Redesigning a minibinder against a Pseudomonas DUF1524 protein

The surface this binder covers is mostly helical. It includes a leucine-rich stretch near the target's N-terminus, edged with charged residues, and a neighboring patch where aromatic rings sit beside small glycines and serines. The target is a DUF1524 domain-containing protein from Pseudomonas, and the binder has three helices and 89 residues.

Target sequence: MTNSSKSLAQALHELEQLKEELHVNWKNERLRIEESLYYLITHSIGDDYNHIKNSIEAQVKTGETCKNQNTSQWVERELDSQTHPARESTLIALTYLLLFDFECENGSITSASKLICHASHFEGYASGLTLPRINGGGRGRSESSKKNKDKIAALISSHRPEGGWKKERDAANWIYDEAVKLNKNSSMNLTTSNLTNLMTDWMKEDGSACRAAFLGTSE

Starting binder: MRLEELEEELDEHYEPYVDYERYIEFMREDSRLFEKAIKALDKIAKFLGGDEEKEALEEVVEEREAIKFMAEKVQRYIRRFLRAERRER

The predicted pose of the binder on its target:
């Protein structure tokens, strides 16, 4: 056995370890994406996640076109592309996520990578589209977020106990049911499943209205 | 509407929802691993120079080029997210 054969074996082993690390990175992202899409479909779109997921899975498993044809042609066939950009982006992201699952079973690393990156991209757009936009894109999202933060800050202030809370999460848990009602009644379009985490983060932002409300400093 | 055209329209009028740090972290790790995989494939290709190894070499080169393509696409995402993050300042 030559030194070249030992070096080849070492390079092959290194490649396999890198592929395993890639799969771990992708599986972590896959879990994050599905959690986001579950809540966007259930709480923003108002549809049955399992029904939609099972329908797409059936098409992926039985559709010869999905295995051998351009993914965009298949996705375009399954979309109502003319009515709801947020819904379209969500369904596109879920479709790519489920195609990713199928390709992982078949062991195609480059196809799986392409699919998870597309799913991540469209999930990001779907999440961004759930916030109201005013002209200018990022500016509109920033202004809408401020309005939502001000509404939650008012809720924090009105429910603040004498002496306050010890931790931001305690406050978020305390007001959660009322925050869910406010979210729905005021059309704030926040993801209900993430609402406790979101409010906790807002109460930790230096200079925010939620931080001021949590600390009991007046506005 | 074709998927590629929808993606461009979304980029033009809408930005991804906002944990830019999390998206950047995912993409950077993918990019780091892809660059290492390309180097490993280059090492493997150096050992596949004979006619008996031609089919294996073609497979390695094909995989390398596919991974390179994905690495470049991931870098485009990273740049896009970094630019969007600066605009939110």
């Amino acid at each position: 056995m030559t030194n070249s054969s030992k070096s080849l074996a070492q390079a092959l082993h290194e490649l396999e370890q890198l592929k395993e690390e890639l799969h771990v990175n992708w599986k972590n992202e896959r879990l994050r994406i599905e959690e986001s899409l579950y809540y966007l479909i259930t709480h923003s779109i108002g549809d049955d996640y399992n029904h939609i997921k099972n329908s797409i899975e059936a098409q992926v498993k039985t559709g010869e076109t999905c295995k051998n044809q351009n993914t965009s042609q298949w996705v375009e066939r399954e979309l109502d592309s003319q009515t709801h950009p947020a819904r379209e982006s969500t369904l596109i992201a879920l479709t790519y996520l489920l195609l990713f699952d199928f390709e992982c079973e078949n062991g195609s690393i480059t196809s799986a990578s392409k699919l998870i990156c597309h799913a991540s991209h469209f999930e990001g757009y779907a999440s961004g589209l759930t916030l109201p936009r005013i002209n200018g894109g990022g500016r509109g999202r920033s202004e809408s977020s401020k309005k939502n933060k001000d509404k939650i800050a008012a809720l924090i202030s009105s429910h603040r106990p004498e002496g306050g809370w010890k931790k931001e999460r305690d406050a978020a848990n305390w007001i959660y049911d009322e925050a869910v009602k406010l979210n729905k009644n005021s059309s704030m379009n926040l993801t209900t499943s993430n609402l406790t985490n979101l409010m906790t983060d807002w109460m930790k932002e230096d200079g925010s209205a939620c931080r001021a409300a949590f600390l009991g400093t007046s506005e | 509407m074709r998927l590629e055209e929808l993606e461009e329209e979304l980029d033009e009028h809408y930005e991804p929802y906002v944990d830019y740090e999390r998206y950047i972290e995912f993409m950077r790790e993918d990019s780091r691993l892809f660059e290492k995989a390309i180097k490993a494939l280059d090492k493997i290709a150096k050992f596949l120079g004979g006619d008996e190894e031609k089919e294996a070499l073609e497979e390695v080169v094909e995989e390398r080029e596919a991974i390179k393509f994905m690495a470049e696409k991931v870098q485009r995402y990273i740049r896009r997210f970094l630019r969007a993050e600066r605009r939110e300042r």

Every structure and binding outcome here comes from computer prediction, with nothing measured in the lab. Each variant is built on the running best, initially the starting binder, and compared with it. Changes always refer to binder residues.

1. L3->S + Y17->A + K36->N + A37->F likely makes a poorer binder than the running best. In the first helix, L3 rests against target S72, Y96 and F122, whereas serine only grazes S72. The loop's A17 finds target L131 and the second helix's F37 reaches L15, K19, L22 and I109, but the binder moves and loses its hydrogen bond from D11 to target Y125. A loosened first helix may outweigh the gains.

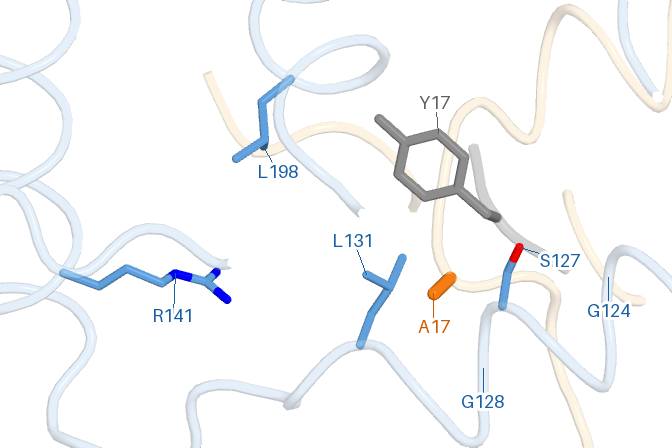
Y17->A near target G124, G128 and L131, with the old side chain gray, the new one orange and target residues blue. Dashes in these pictures mark polar contacts in a single prediction; the text follows the consensus of the predictions, so the two can differ.

2. With Y17->N + V18->F + A40->T + F47->L, we probably have a better binder. In the loop, N17 hydrogen-bonds to the backbone of target G128, and F18 lies against H121, G124 and Y125, where valine had no lasting contact. Glycine leaves room for a ring to approach closely, which may help. On the second helix, T40 adds a hydrogen bond to target E14, while L47 keeps S7 and L8. The credit can't be divided, and all four carry forward as the running best.

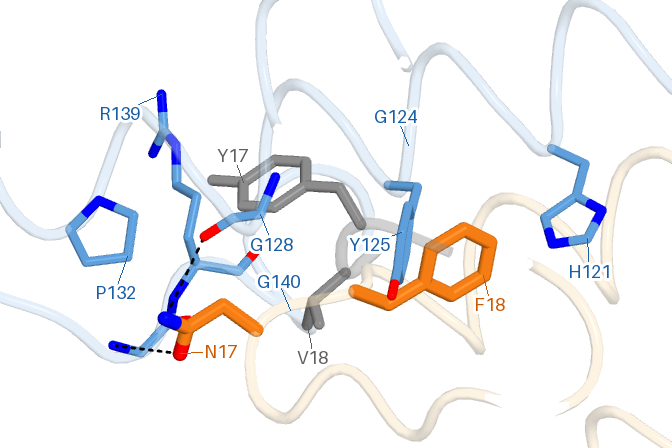
Y17->N + V18->F beside target H121, G124, Y125 and G128, with the old binder overlaid on the new pose.

3. The D11->S + F18->Y + F26->L + K43->Q variant is predicted to reduce affinity. On the second helix, F26 spans target N25, W26, E29 and I116, a surface that leucine only skims. Q43 trades a salt bridge with target E14 for a hydrogen bond to K6, Y18 slips off H121 and Y125, and S11 makes no lasting contact. These losses plausibly add up.

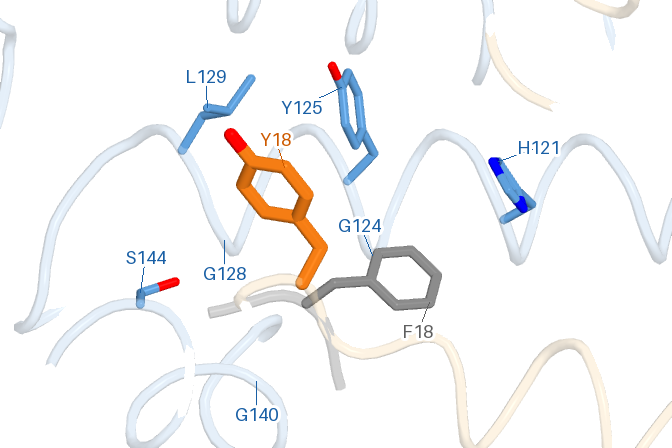
F18->Y near target H121, G124, Y125 and G128.

4. The binder receives R2->M + N17->H + L33->M + L48->F, and the predicted outcome is a steep decline. H17 leaves target G128 and P132 for R133, and F48 hardly reaches the L8 that leucine sat against. M33 keeps its neighbors and adds target N25, while M2 drops faint contacts. The binder shifts and E7 and L10 come off target F122, so a displaced first helix may be part of the cost.

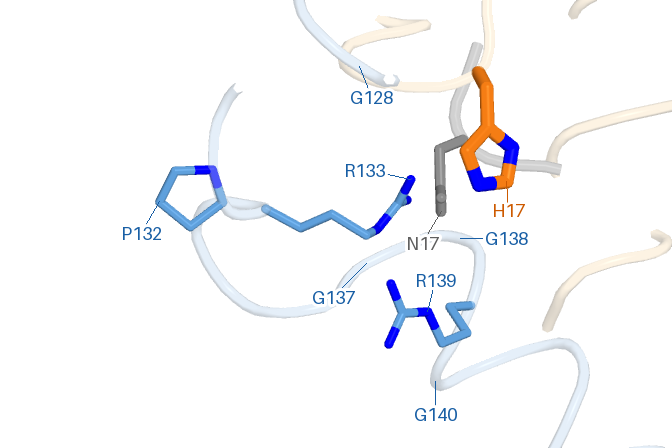
N17->H among target G128, P132 and R133.

5. F18->N + D19->N + Y23->W + M70->K likely gives a much poorer binder. N18 abandons the ring's patch on target H121, G124 and Y125, and W23 loses tyrosine's hydrogen bond to the C117 backbone. On the third helix, K70 brings a positive charge to a position that lay against target K114. New hydrogen bonds, from N19 to target E123 and S127 and from K70 to S113, apparently cannot compensate.

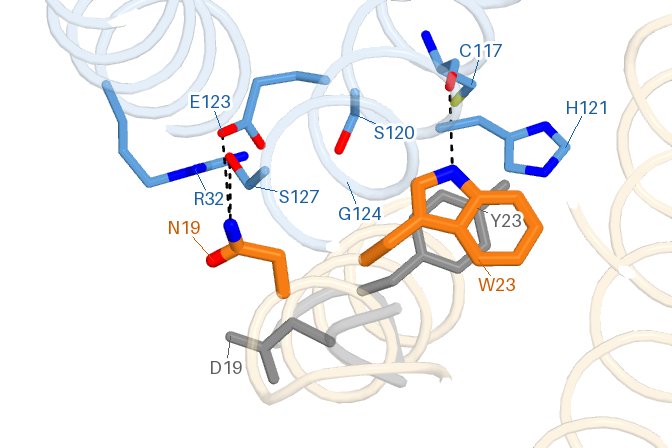
D19->N + Y23->W near target C117, S120, H121, E123 and S127.

6. L6->M + L10->I + N17->G + F34->L is probably neutral. The first helix resettles, with M6 moving from target E88 and I92 to F122 as I10 leaves F122 for H121. L34 keeps phenylalanine's contact with target L22. G17 gives up the hydrogen bond to target G128, which suggests that bond is dispensable. The running best stays.

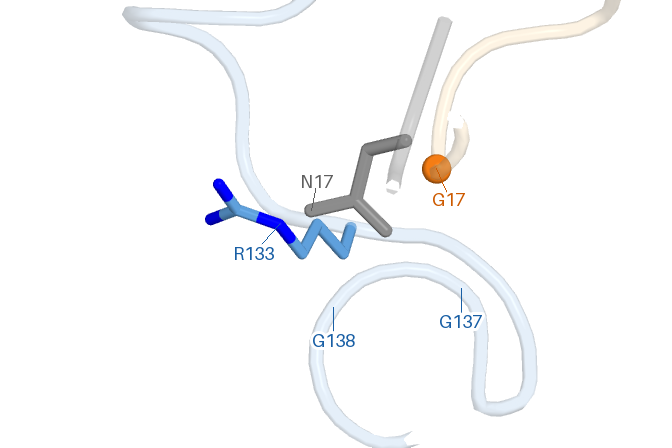
N17->G near target R133, G137 and G138, with the old binder overlaid on the new pose.

7. The R2->S + D11->E + N17->P + T40->V variant is predicted to leave affinity about the same. P17 settles on target G124, again without asparagine's hydrogen bond. V40, shaped like threonine but nonpolar, loses the bond to target E14 yet keeps the same neighbors and adds L18, so fit may matter more than polarity here. Positions 2 and 11 remain marginal, and nothing is kept.

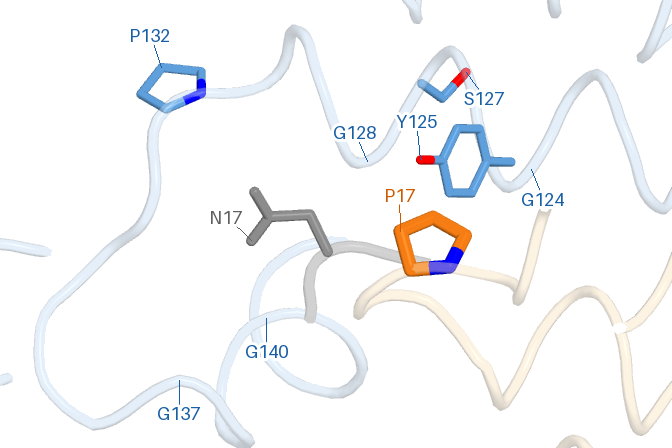
N17->P beside target G124, G128 and P132.

8. The binder receives E4->P + D19->E + F26->Y + I44->F, and the predicted outcome is a steep decline. No reliable arrangement of the complex emerges, so the new contacts are unknown. I44 had nestled against target A11, L12 and L15, where a ring might be too bulky, and proline might disturb the first helix. Both explanations are guesses.

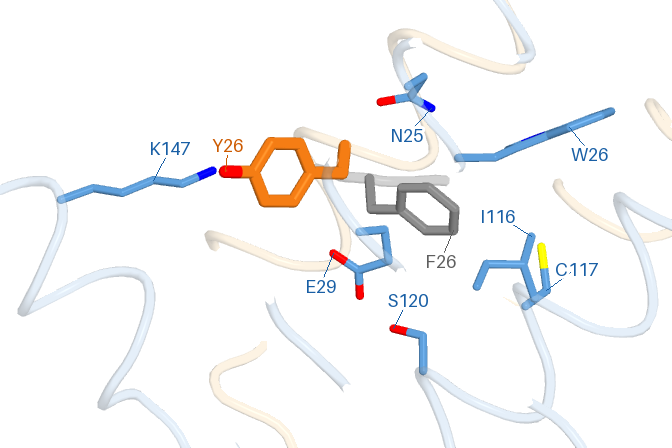
F26->Y near target N25, W26, E29 and I116, with the variant overlaid on the earlier design's pose.

9. E15->R + E21->D + Y23->H + I67->A likely makes a poorer binder. The loop's E15 lay against target Y125 and L129, while arginine only brushes G128. H23 leaves target C117, S120 and H121 to hydrogen-bond with R32 and E123. Neither D21 nor A67 holds the target. As the binder moves, N17 and F18 lose contacts too, so a disturbed loop may be responsible.

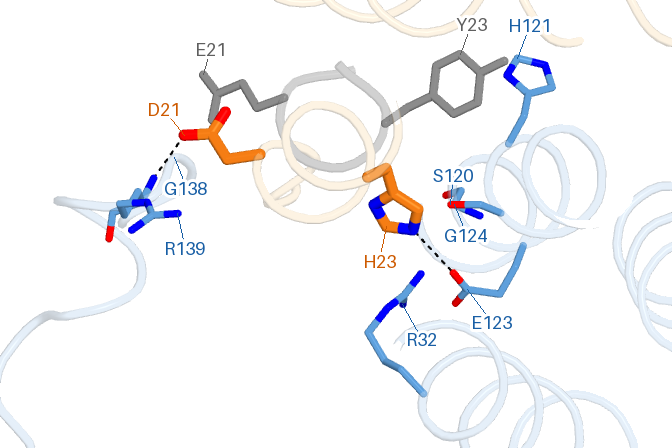
Y23->H + E21->D, with target R32, S120, H121 and E123.

10. With R2->E + P16->L + L47->E + M70->V, we probably have a worse binder. E47 hydrogen-bonds to target S7 but puts a charge against the greasy L8, a plausible penalty. V70 keeps only T110 from methionine's reach over target T110, S113 and K114, and E2 has no partner. L16 gains target Y125 and L129, but the binder's E15 loses Y125.

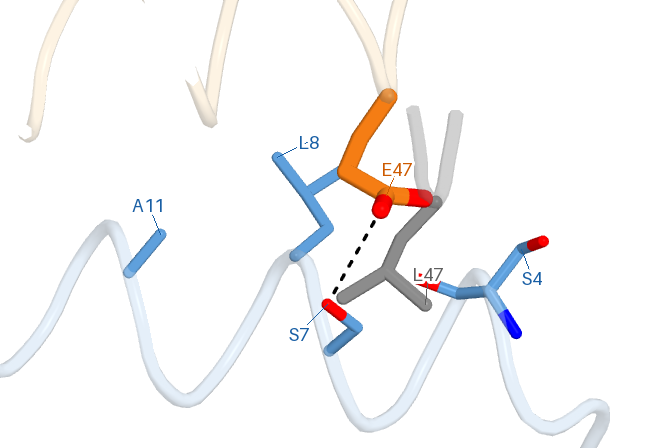
L47->E beside target S4, S7, L8 and A11.

11. The E8->A + E12->H + M70->A + K73->F variant is predicted to enhance affinity. On the third helix, K73 sat near the like-charged target K114, whereas F73 lies against K114, C117 and H118. Replacing repulsion with a broad nonpolar contact is the likeliest explanation, though it isn't tested alone. A70 retains only light contact, A8 and H12 stay off the target, and the binder's Y77 gains a hydrogen bond to target H121. This becomes the running best, with all four changes.

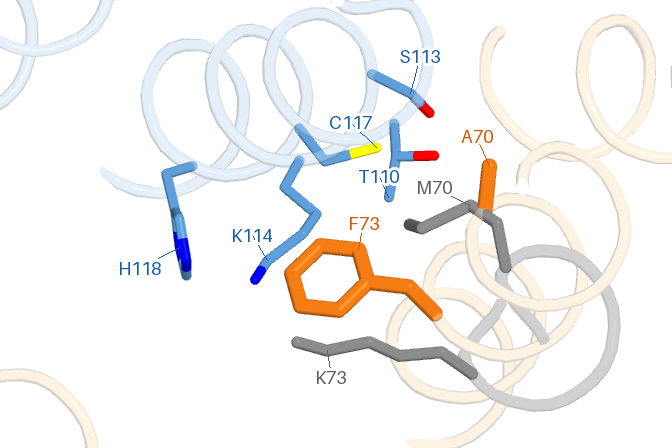
M70->A + K73->F against target T110, S113, K114, C117 and H118.

12. The binder receives P16->G + E21->D + A66->D + E88->R, and predicted binding is essentially unchanged. On the third helix, D66 adds hydrogen bonds to target T110 and the I109 backbone, while G16 lets go of G138. D21 and R88 have no stable partners. The new bonds may merely repay the cost of taking aspartate out of water, and the changes are dropped.

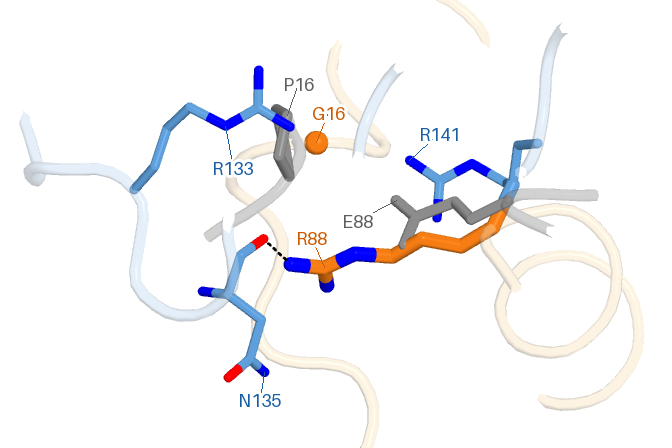
P16->G + E88->R near target R133, N135 and R141, with the old binder overlaid on the new pose.

13. R2->Y + R22->L + R28->Q + T40->R likely makes a poorer binder. R40 forms a salt bridge with target E21 but vacates threonine's seat on A11, E14 and L15, which may suit only a compact side chain. L22 escapes the like-charged target R32, Y2 reaches N68 and T71, and Q28 stays clear. The binder shifts, pulling Y23 off target R32 and S120, and F26 off N25.

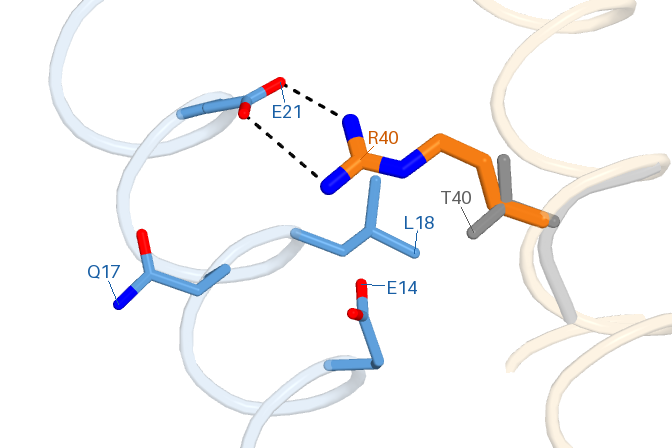
T40->R near target E14, L18 and E21, with the old binder overlaid on the new pose.

14. F18->Y + K36->L + L47->V + E88->R is probably neutral. Y18 keeps target G124 and trades Y125 for G128, so tyrosine alone may not explain the decline in variant 3. L36 rests on target L18 as lysine did, and V47 keeps a nonpolar contact with L8. R88 nears the like-charged target R133 without evident net cost. None is retained.

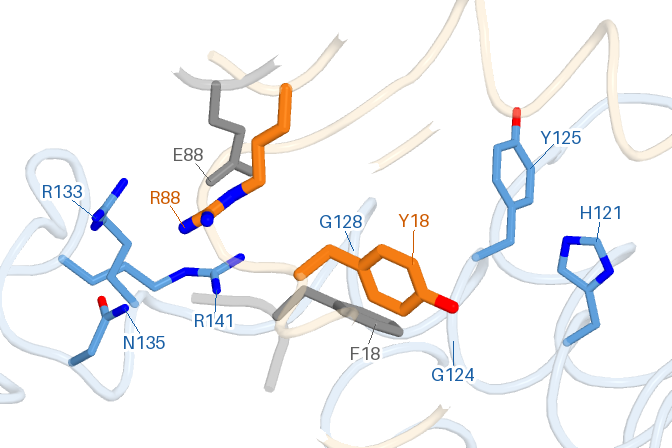
F18->Y + E88->R, with target G124, Y125, G128 and R133.

15. The R2->K + F34->Y + F69->L + Y77->I variant is predicted to be neutral for affinity. Y34 stays on target L22 and hydrogen-bonds to S113, L69 loosens on T110, and K2 has no partner. I77 loses everything tyrosine held at target C117, H118 and H121. The contacts don't clearly explain why that is tolerated. The running best is unchanged.

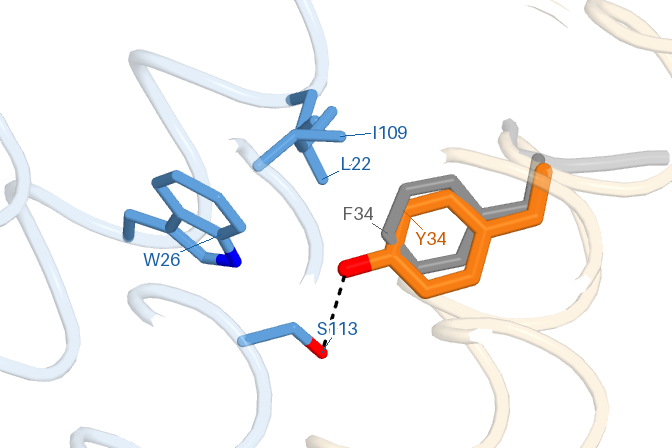
F34->Y among target L22, W26, I109 and S113.

16. The binder receives H13->I + E25->G + L57->A + E88->R, and no real change in binding is predicted. The loop's H13 lay against target Y125, a contact isoleucine lacks. The other positions sit off the interface both before and after, which may explain the flat result. These changes are also left behind.

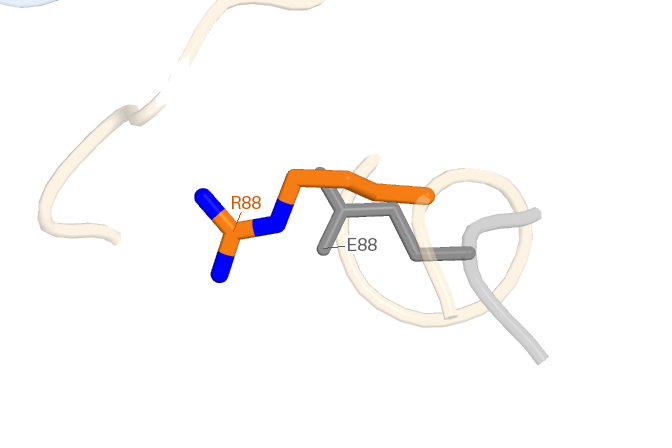
E88->R, with the old binder overlaid on the new pose and no target residue near enough to draw.

17. F26->Y + E29->T + K36->M + E88->D is likely on par with the running best. Y26 keeps target N25 and E29 but loses W26 and I116, so tyrosine by itself seems an unlikely cause of the collapse in variant 8. T29 removes a negative charge near target E21, though the binder's R32 loses its salt bridge there, perhaps cancelling the benefit. M36 still lies on target L18, and D88 has no partner.

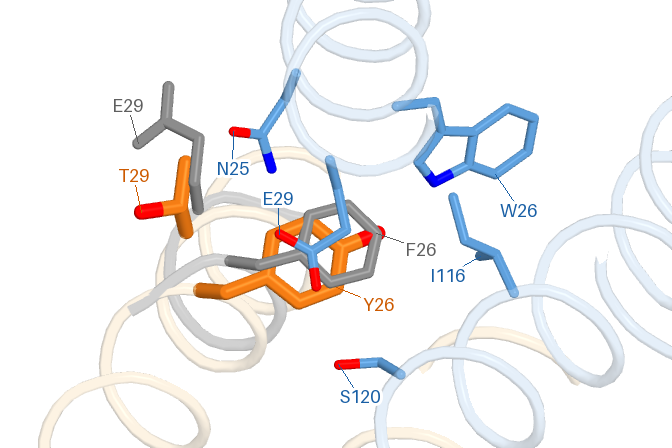
F26->Y + E29->T beside target N25, W26, E29 and I116.

The overall best is variant 11, which has a confidently modelled interface and is predicted to bind better than the start. It carries E8->A + E12->H + Y17->N + V18->F + A40->T + F47->L + M70->A + K73->F.

Final binder: MRLEELEAELDHHYEPNFDYERYIEFMREDSRLFEKAIKTLDKIAKLLGGDEEKEALEEVVEEREAIKFAAEFVQRYIRRFLRAERRER

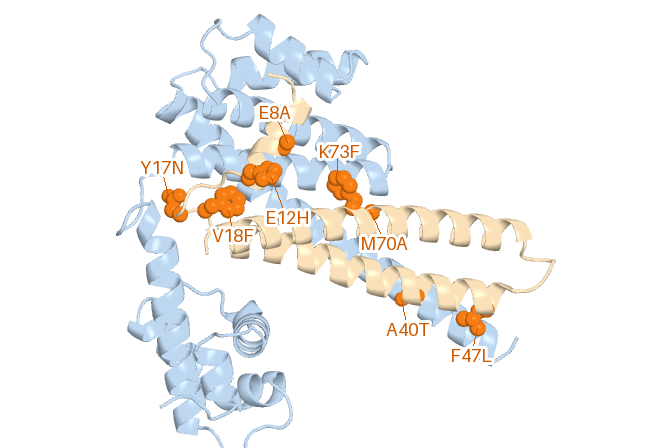
The final complex, with the target pale blue, the binder pale orange and side chains that differ from the start as orange spheres.

So what does this target want? Changes always come in groups, so single-position preferences are inferences. Along the target's leucine-rich helix, the predictions favor a nonpolar row of binder residues: L33, F34, L41, I44, L47 and L48. They also favor a compact threonine or valine at 40, with K43 paired to target E14 and D30 hydrogen-bonded to N25 and W26.

Elsewhere they favor rings at binder position 18 over target G124, at 23 near S120, at 26 against N25, and at 73 over K114, C117 and H118. Leucine at 3 and a nonpolar residue at 10 appear to seat the first helix. Positions 17, 34, 36 and 88 accept several side chains, and Y77 seems replaceable despite its hydrogen bonds.

The predictions argue against positive charge near target K114, a charge against L8, a long arginine at binder position 40, and giving up the rings at 18 or 26. Proline at 4 and phenylalanine at 44 or 48 are also suspect. In these models, an added hydrogen bond or salt bridge does not rescue a variant that gives up well-fitted packing.